Reading a Small Protein Interface: Four Helices Against a Strand Edge and an Aromatic Loop

An arginine near the start of the target chain is the most distinctive feature of this site. It carries a positive charge on a strand whose neighbor is a greasy isoleucine, so a binder has to serve charge and oil side by side. The target is a Peptidase S24/S26A/S26B/S26C domain-containing protein from a Candidatus Woesearchaeota archaeon.

Target sequence: MIKRFKVNGHSMEPAFYDGDNLIFSSLFFNLNEGDVIVFNSDGRDYLKRIKKAAGNQLVVSGDNKSHSRTFNISSNKIKGKLLMKY

The arginine is R4, and its greasy neighbor is I2. Further along lie I23, L83 and M84, the terminal residue Y86, an acidic pair (D18 and D20), and a loop holding L27, F28, F29 and N30.

The binder is a 94-residue minibinder built from helices.

Starting binder: GRRRERELDAAANARFRAFLRRHPTPEARRRYVREEEREEIEAVAADESLTPREKRRVMRFLRRLGRLLRRAWAAGRRVTDREVDRLIAEYARQ

Modelled complex:
């Protein structure tokens, strides 16, 4: 499944700004360090970059250090991987 | 609400105009899009978790999106959500 996603917030600056239009796919999850993903935690969707991958465990954070949290998540929480910005 | 939506639209338009200034000719804009399209197609082709059929479907989508982006950005306009939704619907029918 391919879906549109609109960036909300500042945690991925300067790569992505609030309101940017992105296209994500849930059809493939070959997940590597540097990939941008959407995951759900506690009913909220987050846009973050994979910083470290070890088996099914991922360390993800935003590109904007002053506006970003770091999460440790299982890969099964990932809803999609970035394809392109438009 | 409506005020926030207008503010986000204005900011996105300003960033797009800045992009056009950094890539001032239609040819420069097309080149930018072709490089991004190529990189994404290569990533899909290398993805071992995808079947050959899934690869073909996603790569076709990326090529159509790249064509749409090249036409729009060369003309100095943004691609609309409706245009992307049309491509997504075409993808879903495959």
């Amino acid at each position: 499944m391919i879906k549109r996603f609109k960036v909300n917030g500042h945690s991925m600056e300067p790569a992505f700004y609030d309101g940017d239009n992105l296209i994500f796919s849930s059809l493939f999850f070959n997940l590597n360090e540097g990939d941008v993903i959407v995951f759900n935690s506690d009913g909220r969707d987050y846009l973050k970059r994979i910083k470290k991958a070890a088996g099914n465990q991922l360390v993800v954070s935003g590109d904007n250090k002053s506006h970003s949290r770091t999460f440790n998540i299982s890969s099964n929480k990932i809803k999609g991987k970035l394809l392109m910005k438009y | 609400g409506r005020r926030r939506e207008r503010e986000l639209d204005a900011a996105a338009n300003a960033r797009f105009r800045a992009f056009l200034r950094r890539h001032p000719t239609p040819e420069a804009r097309r080149r930018y899009v072709r490089e991004e399209e190529r990189e994404e197609i290569e990533a899909v082709a290398a993805d071992e978790s995808l079947t050959p059929r899934e690869k073909r479907r996603v790569m076709r989508f990326l090529r159509r999106l790249g064509r749409l982006l090249r036409r729009a950005w060369a003309a100095g306009r943004r691609v609309t959500d409706r245009e992307v939704d049309r491509l997504i619907a075409e993808y879903a029918r495959q």

In the starting model, binder helix 1 sends R4 to the target's D18 and R15 to D20, both as salt bridges, and L8 also rests on D18. On helix 2, E40 lies against L83, and in the loop that follows, D47 meets N30. Helix 3 supplies the oily core: F61 covers I2 and I23, L62 covers L83 and M84, L65 covers I23 and M84, and L69 reaches Y86. V79, in the next loop, also touches Y86. On helix 4, D81 and D85 both form salt bridges with the target's R4, D81 also hydrogen-bonds to Y86, V84 contacts R4, I23 and Y86, I88 contacts I2 and K3, and Y91 contacts I2.

All structures here are models, and each outcome is an interface score computed by structure prediction, with no experiment behind it. Each candidate is compared with the incumbent, the best design so far, which at first is the starting binder.

The first candidate carries L62->I + D85->F. In the incumbent, L62 covers L83 and M84, while D85 pairs with the target's R4. The double mutation is computed to be unfavorable, and the incumbent stays. The binder settles in a different pose, where I62 only grazes I2 and F85 has no steady partner. Phenylalanine cannot replace an acid's charge beside an arginine, which probably contributes, though the pair does not separate the two effects.

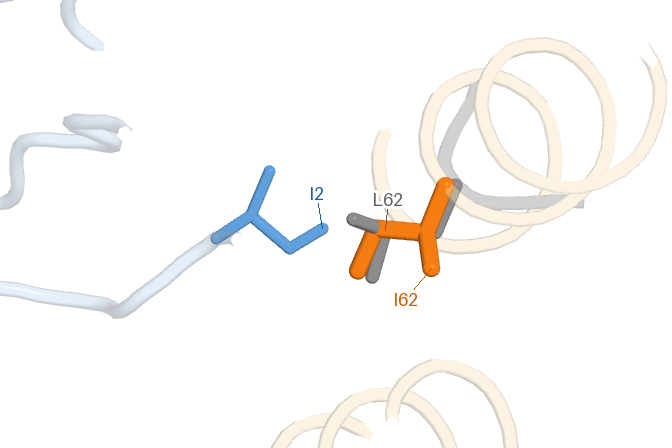
L62->I near the target's I2, with the old side chain in gray, the new one in orange, target residues in blue, and the old binder laid onto the new pose. Only one of the repeated predictions is pictured each time, with dashes for its possible hydrogen bonds; the discussion ignores those that don't recur across predictions.

Next comes R4->Q + E36->V. The binder's R4 holds a salt bridge with D18, and E36, on helix 2, just brushes M84. This candidate is predicted to bind much worse, so neither mutation is kept. The model gives no reliable placement, so there are no new contacts to read. Glutamine has no charge to offer D18, a plausible part of the loss.

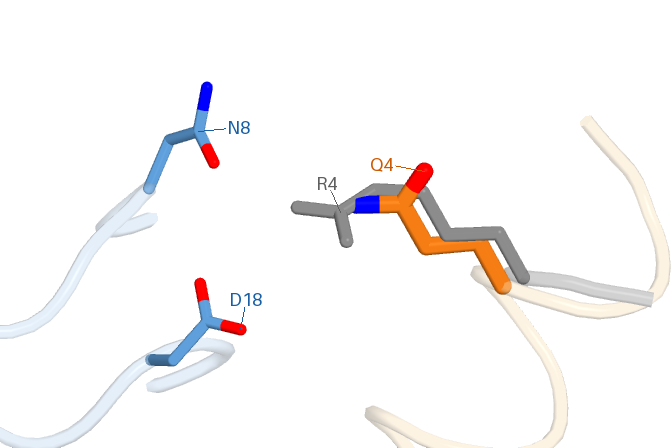
R4->Q on the binder, with the target's N8 and D18.

The third candidate is L69->F + D81->E. L69 sits on Y86; D81 makes a salt bridge with the target's R4 and a hydrogen bond to Y86. Predicted binding is greatly reduced, and the incumbent remains. The binder moves to another pose: F69 lies on I2 and F29, while E81 leaves R4 for a salt bridge with the target's K81, a hydrogen bond to the backbone of N30 and contact with F29. Glutamate keeps the charge but is longer, so size may matter here.

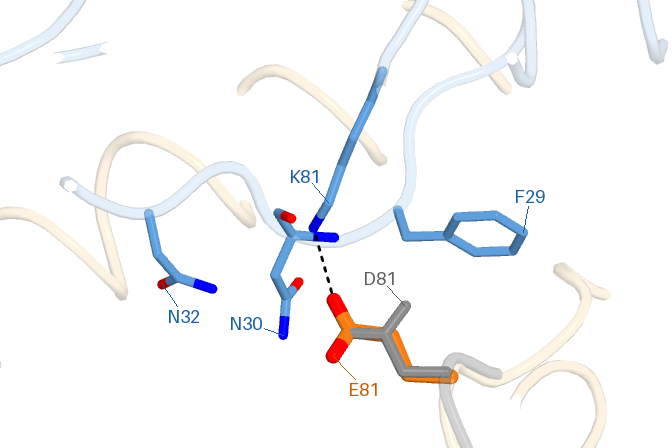
D81->E with the target's F29, N30, N32 and K81, the old binder laid onto the new pose.

Now take F61->M + W73->E. F61 covers I2 and I23, and W73 has no steady contact with the target. The predicted effect is strongly negative, and both are dropped. In a shifted pose, M61 touches I23 and M84 but no longer I2, and E73 lies against F28. Methionine is greasy but lacks an aromatic ring, and an acid gains little from a phenylalanine; either could contribute.

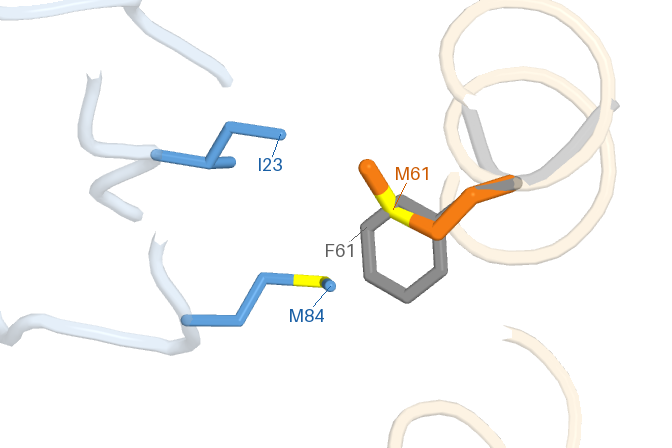
F61->M with the target's I23 and M84, the old binder laid onto the new pose.

The next candidate joins V84->L + Y91->F. V84 touches R4, I23 and Y86, and Y91 rests on I2. The pair is predicted to bind worse, and the incumbent holds. The pose changes again, with L84 on L83 and F91 on M84 and Y86. Both replacements are still hydrophobic, so greasiness alone does not preserve the arrangement; leucine's extra size at 84 is one possible cause.

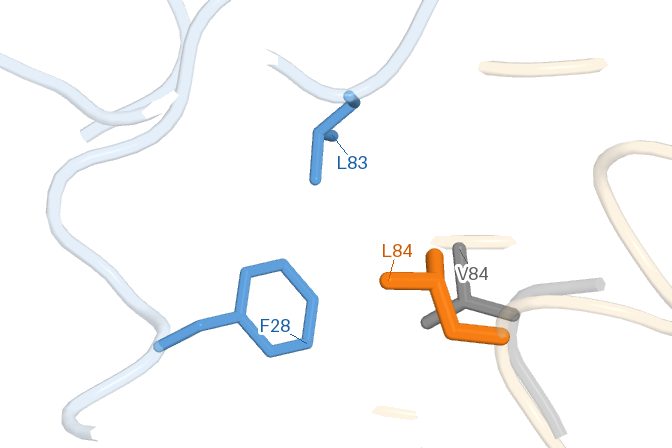
V84->L with the target's F28 and L83, the old binder laid onto the new pose.

V84->L returns with a different partner, E48->T. V84 has the same three neighbors as before, and E48, in the loop after helix 2, lightly touches N30. Computed binding falls sharply, so the incumbent is unchanged. The model is too uncertain to show where either new side chain goes. Leucine's size is again a candidate reason, but the loss of a charge at 48 cannot be excluded.

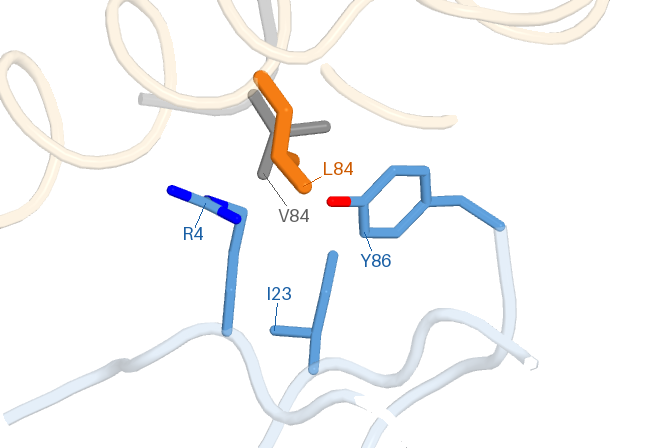
V84->L with the target's R4, I23 and Y86, the variant laid onto the earlier design's pose.

Then comes L65->D + D81->E. L65 lies on I23 and M84, and D81 serves R4 and Y86. This candidate is computed to be highly unfavorable, and it is set aside. No dependable pose emerges. Placing a charged aspartate against isoleucine and methionine is poor chemistry, and that is the likelier culprit, although D81->E may add to it.

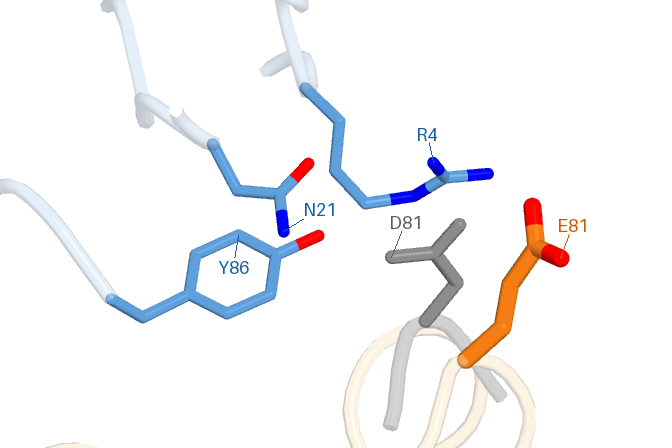
D81->E with the target's R4, N21 and Y86, the variant laid onto the earlier design's pose.

D81->E appears once more, now with L50->P. L50, in the loop, lightly touches L27 and F28; D81 has its usual salt bridge with R4 and hydrogen bond to Y86. Predicted binding is reduced, and the incumbent stays. This time E81 keeps the salt bridge with R4, but its hydrogen bond to Y86 is gone. P50 moves onto F29, and L65 and V84 both lose I23. The longer acid may satisfy the arginine without also serving the tyrosine.

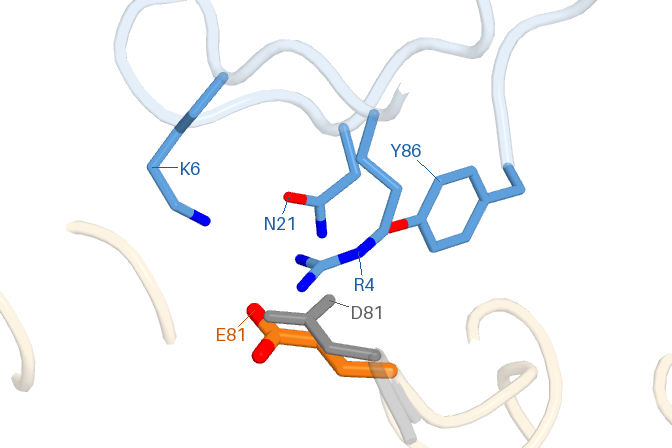
D81->E with the target's R4, K6, N21 and Y86.

The following candidate is F61->M + D85->E. F61 covers I2 and I23, and D85 pairs with the target's R4. The predicted effect is negative, and large; nothing carries forward. In a different pose, M61 again meets I23 and M84 rather than I2, and E85 finds no steady partner. The acid is conserved at 85, so charge alone does not secure the salt bridge. Losing the aromatic ring at 61 may also cost binding.

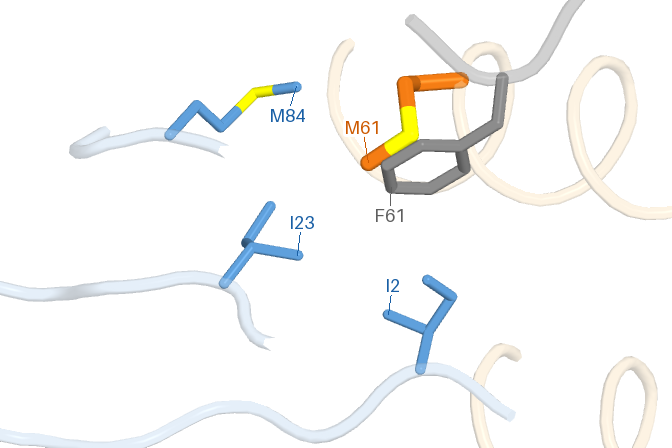
F61->M with the target's I2, I23 and M84.

Consider E36->Q + I88->E. E36 skims M84, and I88 lies on I2 and K3. Together they are predicted to bind far worse, leaving the incumbent in place. No trustworthy pose is available for the new residues. A glutamate at 88 might have been attracted to K3, but it also brings charge to I2, which may be the greater cost.

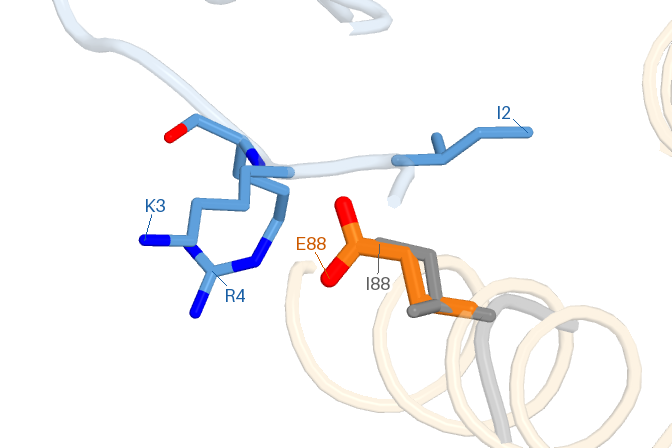
I88->E with the target's I2, K3 and R4, the variant laid onto the earlier design's pose.

Two core positions change together in F61->L + L65->M. F61 covers I2 and I23; L65 covers I23 and M84. Predicted binding drops steeply, and both mutations are discarded. The placement is again unclear. Both new residues are hydrophobic, so the loss of aromaticity at 61 is a reasonable suspect, but the pairing leaves it unproven.

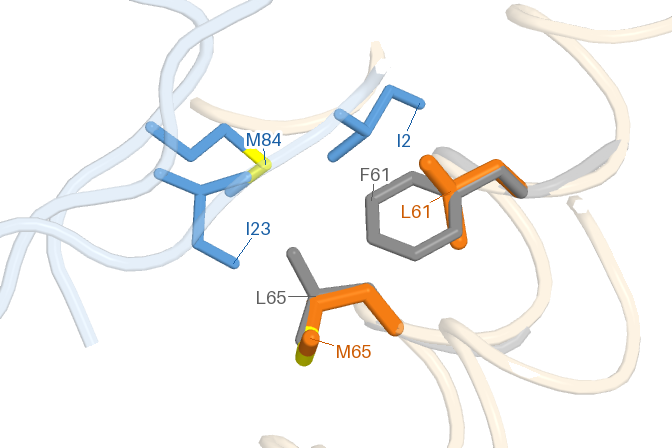
F61->L and L65->M with the target's I2, I23 and M84, the variant laid onto the earlier design's pose.

The next candidate is E40->Y + R78->K. E40 lies against L83, and R78, in the loop before helix 4, grazes N21. The combination is computed to be unfavorable, and the incumbent survives. Y40 reaches both L83 and M84, and L69 gains M84, yet L62 loses M84 and K78 has no steady contact. The tyrosine's bulk may crowd its neighbors, so more contact at one position need not help the whole.

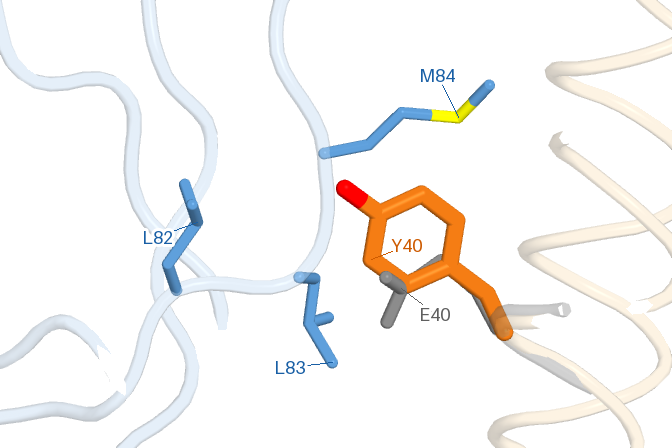
E40->Y with the target's L82, L83 and M84.

Two conservative changes follow: R4->K + V84->I. The binder's R4 pairs with D18, and V84 touches R4, I23 and Y86. This candidate is predicted to bind worse, and neither change is adopted. Yet K4 keeps the salt bridge and I84 keeps all three neighbors. The listed contacts therefore do not explain the result.

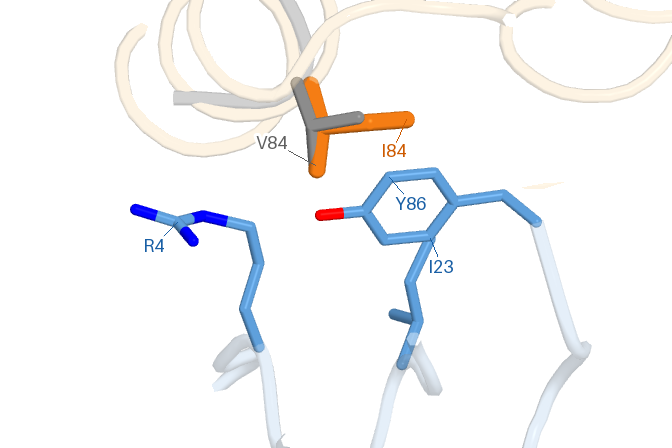
V84->I with the target's R4, I23 and Y86.

Now F61->A + Y91->E. F61 covers I2 and I23, and Y91 also rests on I2. The predicted effect is heavily unfavorable, so the incumbent stands. The model offers no firm pose. Alanine is far too small to replace phenylalanine, and glutamate brings charge to an oily isoleucine; both probably hurt.

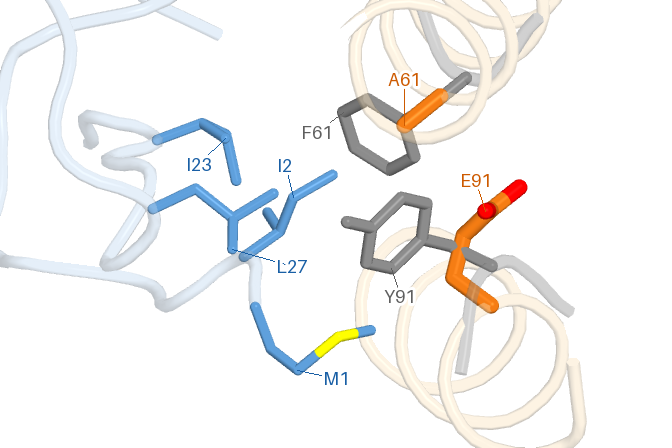
F61->A and Y91->E with the target's M1, I2, I23 and L27.

D81->W + I88->W puts two large aromatics on helix 4. D81 serves R4 and Y86, and I88 lies on I2 and K3. Computed binding is much poorer, and both are rejected. Their positions cannot be read with confidence. Tryptophan cannot form D81's salt bridge, and its bulk may not fit at 88.

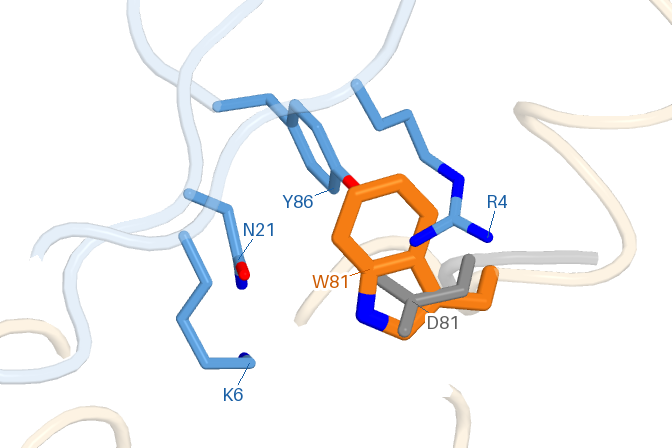
D81->W with the target's R4, K6, N21 and Y86, the variant laid onto the earlier design's pose.

The next candidate revisits two positions with E40->A + W73->Y. E40 lies against L83, and W73 has no steady target contact. Predicted binding is improved, and this design becomes the incumbent, carrying both mutations. A40 rests on M84, Y73 brushes Y86, and V44 gains F28, while L65 and V84 lose I23. Removing a charge from beside greasy residues without adding bulk may help at 40, but the share due to W73->Y is unknown.

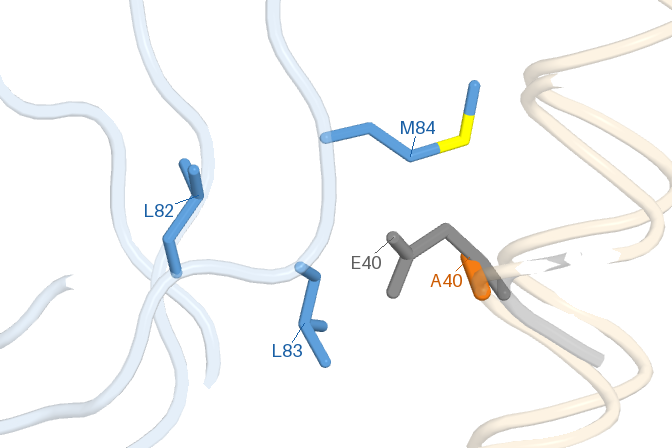
E40->A with the target's L82, L83 and M84.

On this new incumbent, the candidate is D47->T + Y91->A. D47 now touches F28 and N30, and Y91 rests on I2. The pair is predicted to bind much worse, so the incumbent keeps its place. No reliable pose shows what replaces those contacts. Alanine gives I2 far less surface than tyrosine, a likely contributor, while the effect of losing the acid at 47 remains open.

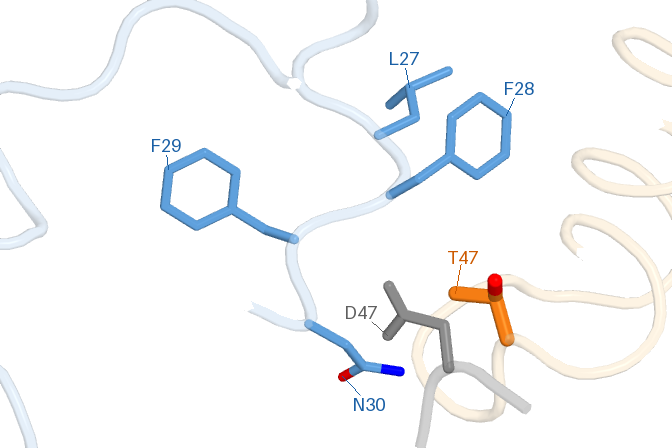
D47->T with the target's L27, F28, F29 and N30.

The next candidate is A14->R + E36->P. A14, on helix 1, has no steady target contact, and E36 skims M84. The pair is computed to be favorable, and both mutations join the incumbent. R14 still has no steady contact, and P36 still only skims M84. The contacts do not explain the gain, and since proline usually strains a helix, this is not a general recipe.

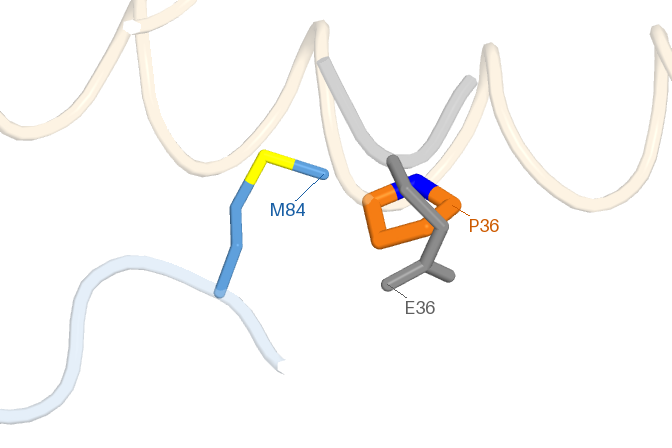
E36->P with the target's M84.

That incumbent is the overall best. It carries A14->R, E36->P, E40->A and W73->Y, and is predicted to bind far better than the starting binder, with a confidently modelled interface.

Best binder: GRRRERELDAAANRRFRAFLRRHPTPEARRRYVREPEREAIEAVAADESLTPREKRRVMRFLRRLGRLLRRAYAAGRRVTDREVDRLIAEYARQ

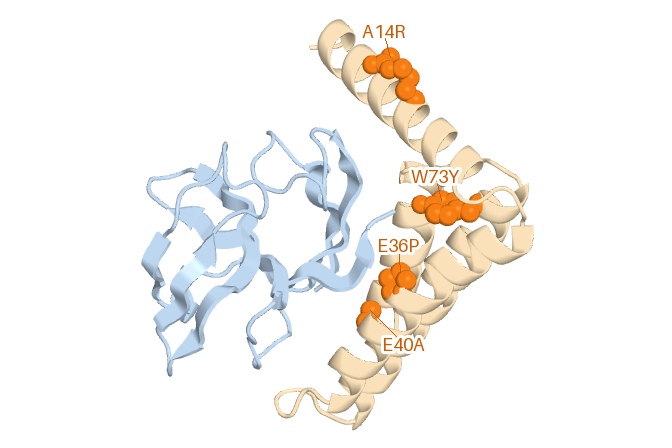
The whole complex, with the target in pale blue, the binder in pale orange, and the side chains that differ from the start as orange spheres.

What does this target want from a binder? At its R4, the predictions favor aspartate at binder positions 81 and 85. Every replacement tried there scores worse, including glutamate, though always alongside another mutation. At D18 and D20, they favor the positive charges of binder R4 and R15. Lysine at 4 keeps the salt bridge but belongs to a losing pair, and R15 is never tested.

For I2 and I23, the predictions favor an aromatic F61: methionine, leucine and alanine all appear in much weaker candidates. Y91 also covers I2, and phenylalanine, glutamate and alanine there all accompany losses. Around M84, L83 and Y86, the favored side chains are the greasy ones already present, L62, L65, L69 and V84. Even close hydrophobic relatives belong to losing pairs, so shape may matter as well as oiliness. At position 40, small alanine is part of a gain and bulky tyrosine part of a loss.

The things to avoid are charge against the oily strand residues, loss of the acids facing R4, and the assumption that a similar side chain will be tolerated. Nearly every lesson rests on paired mutations, so each position deserves a test on its own.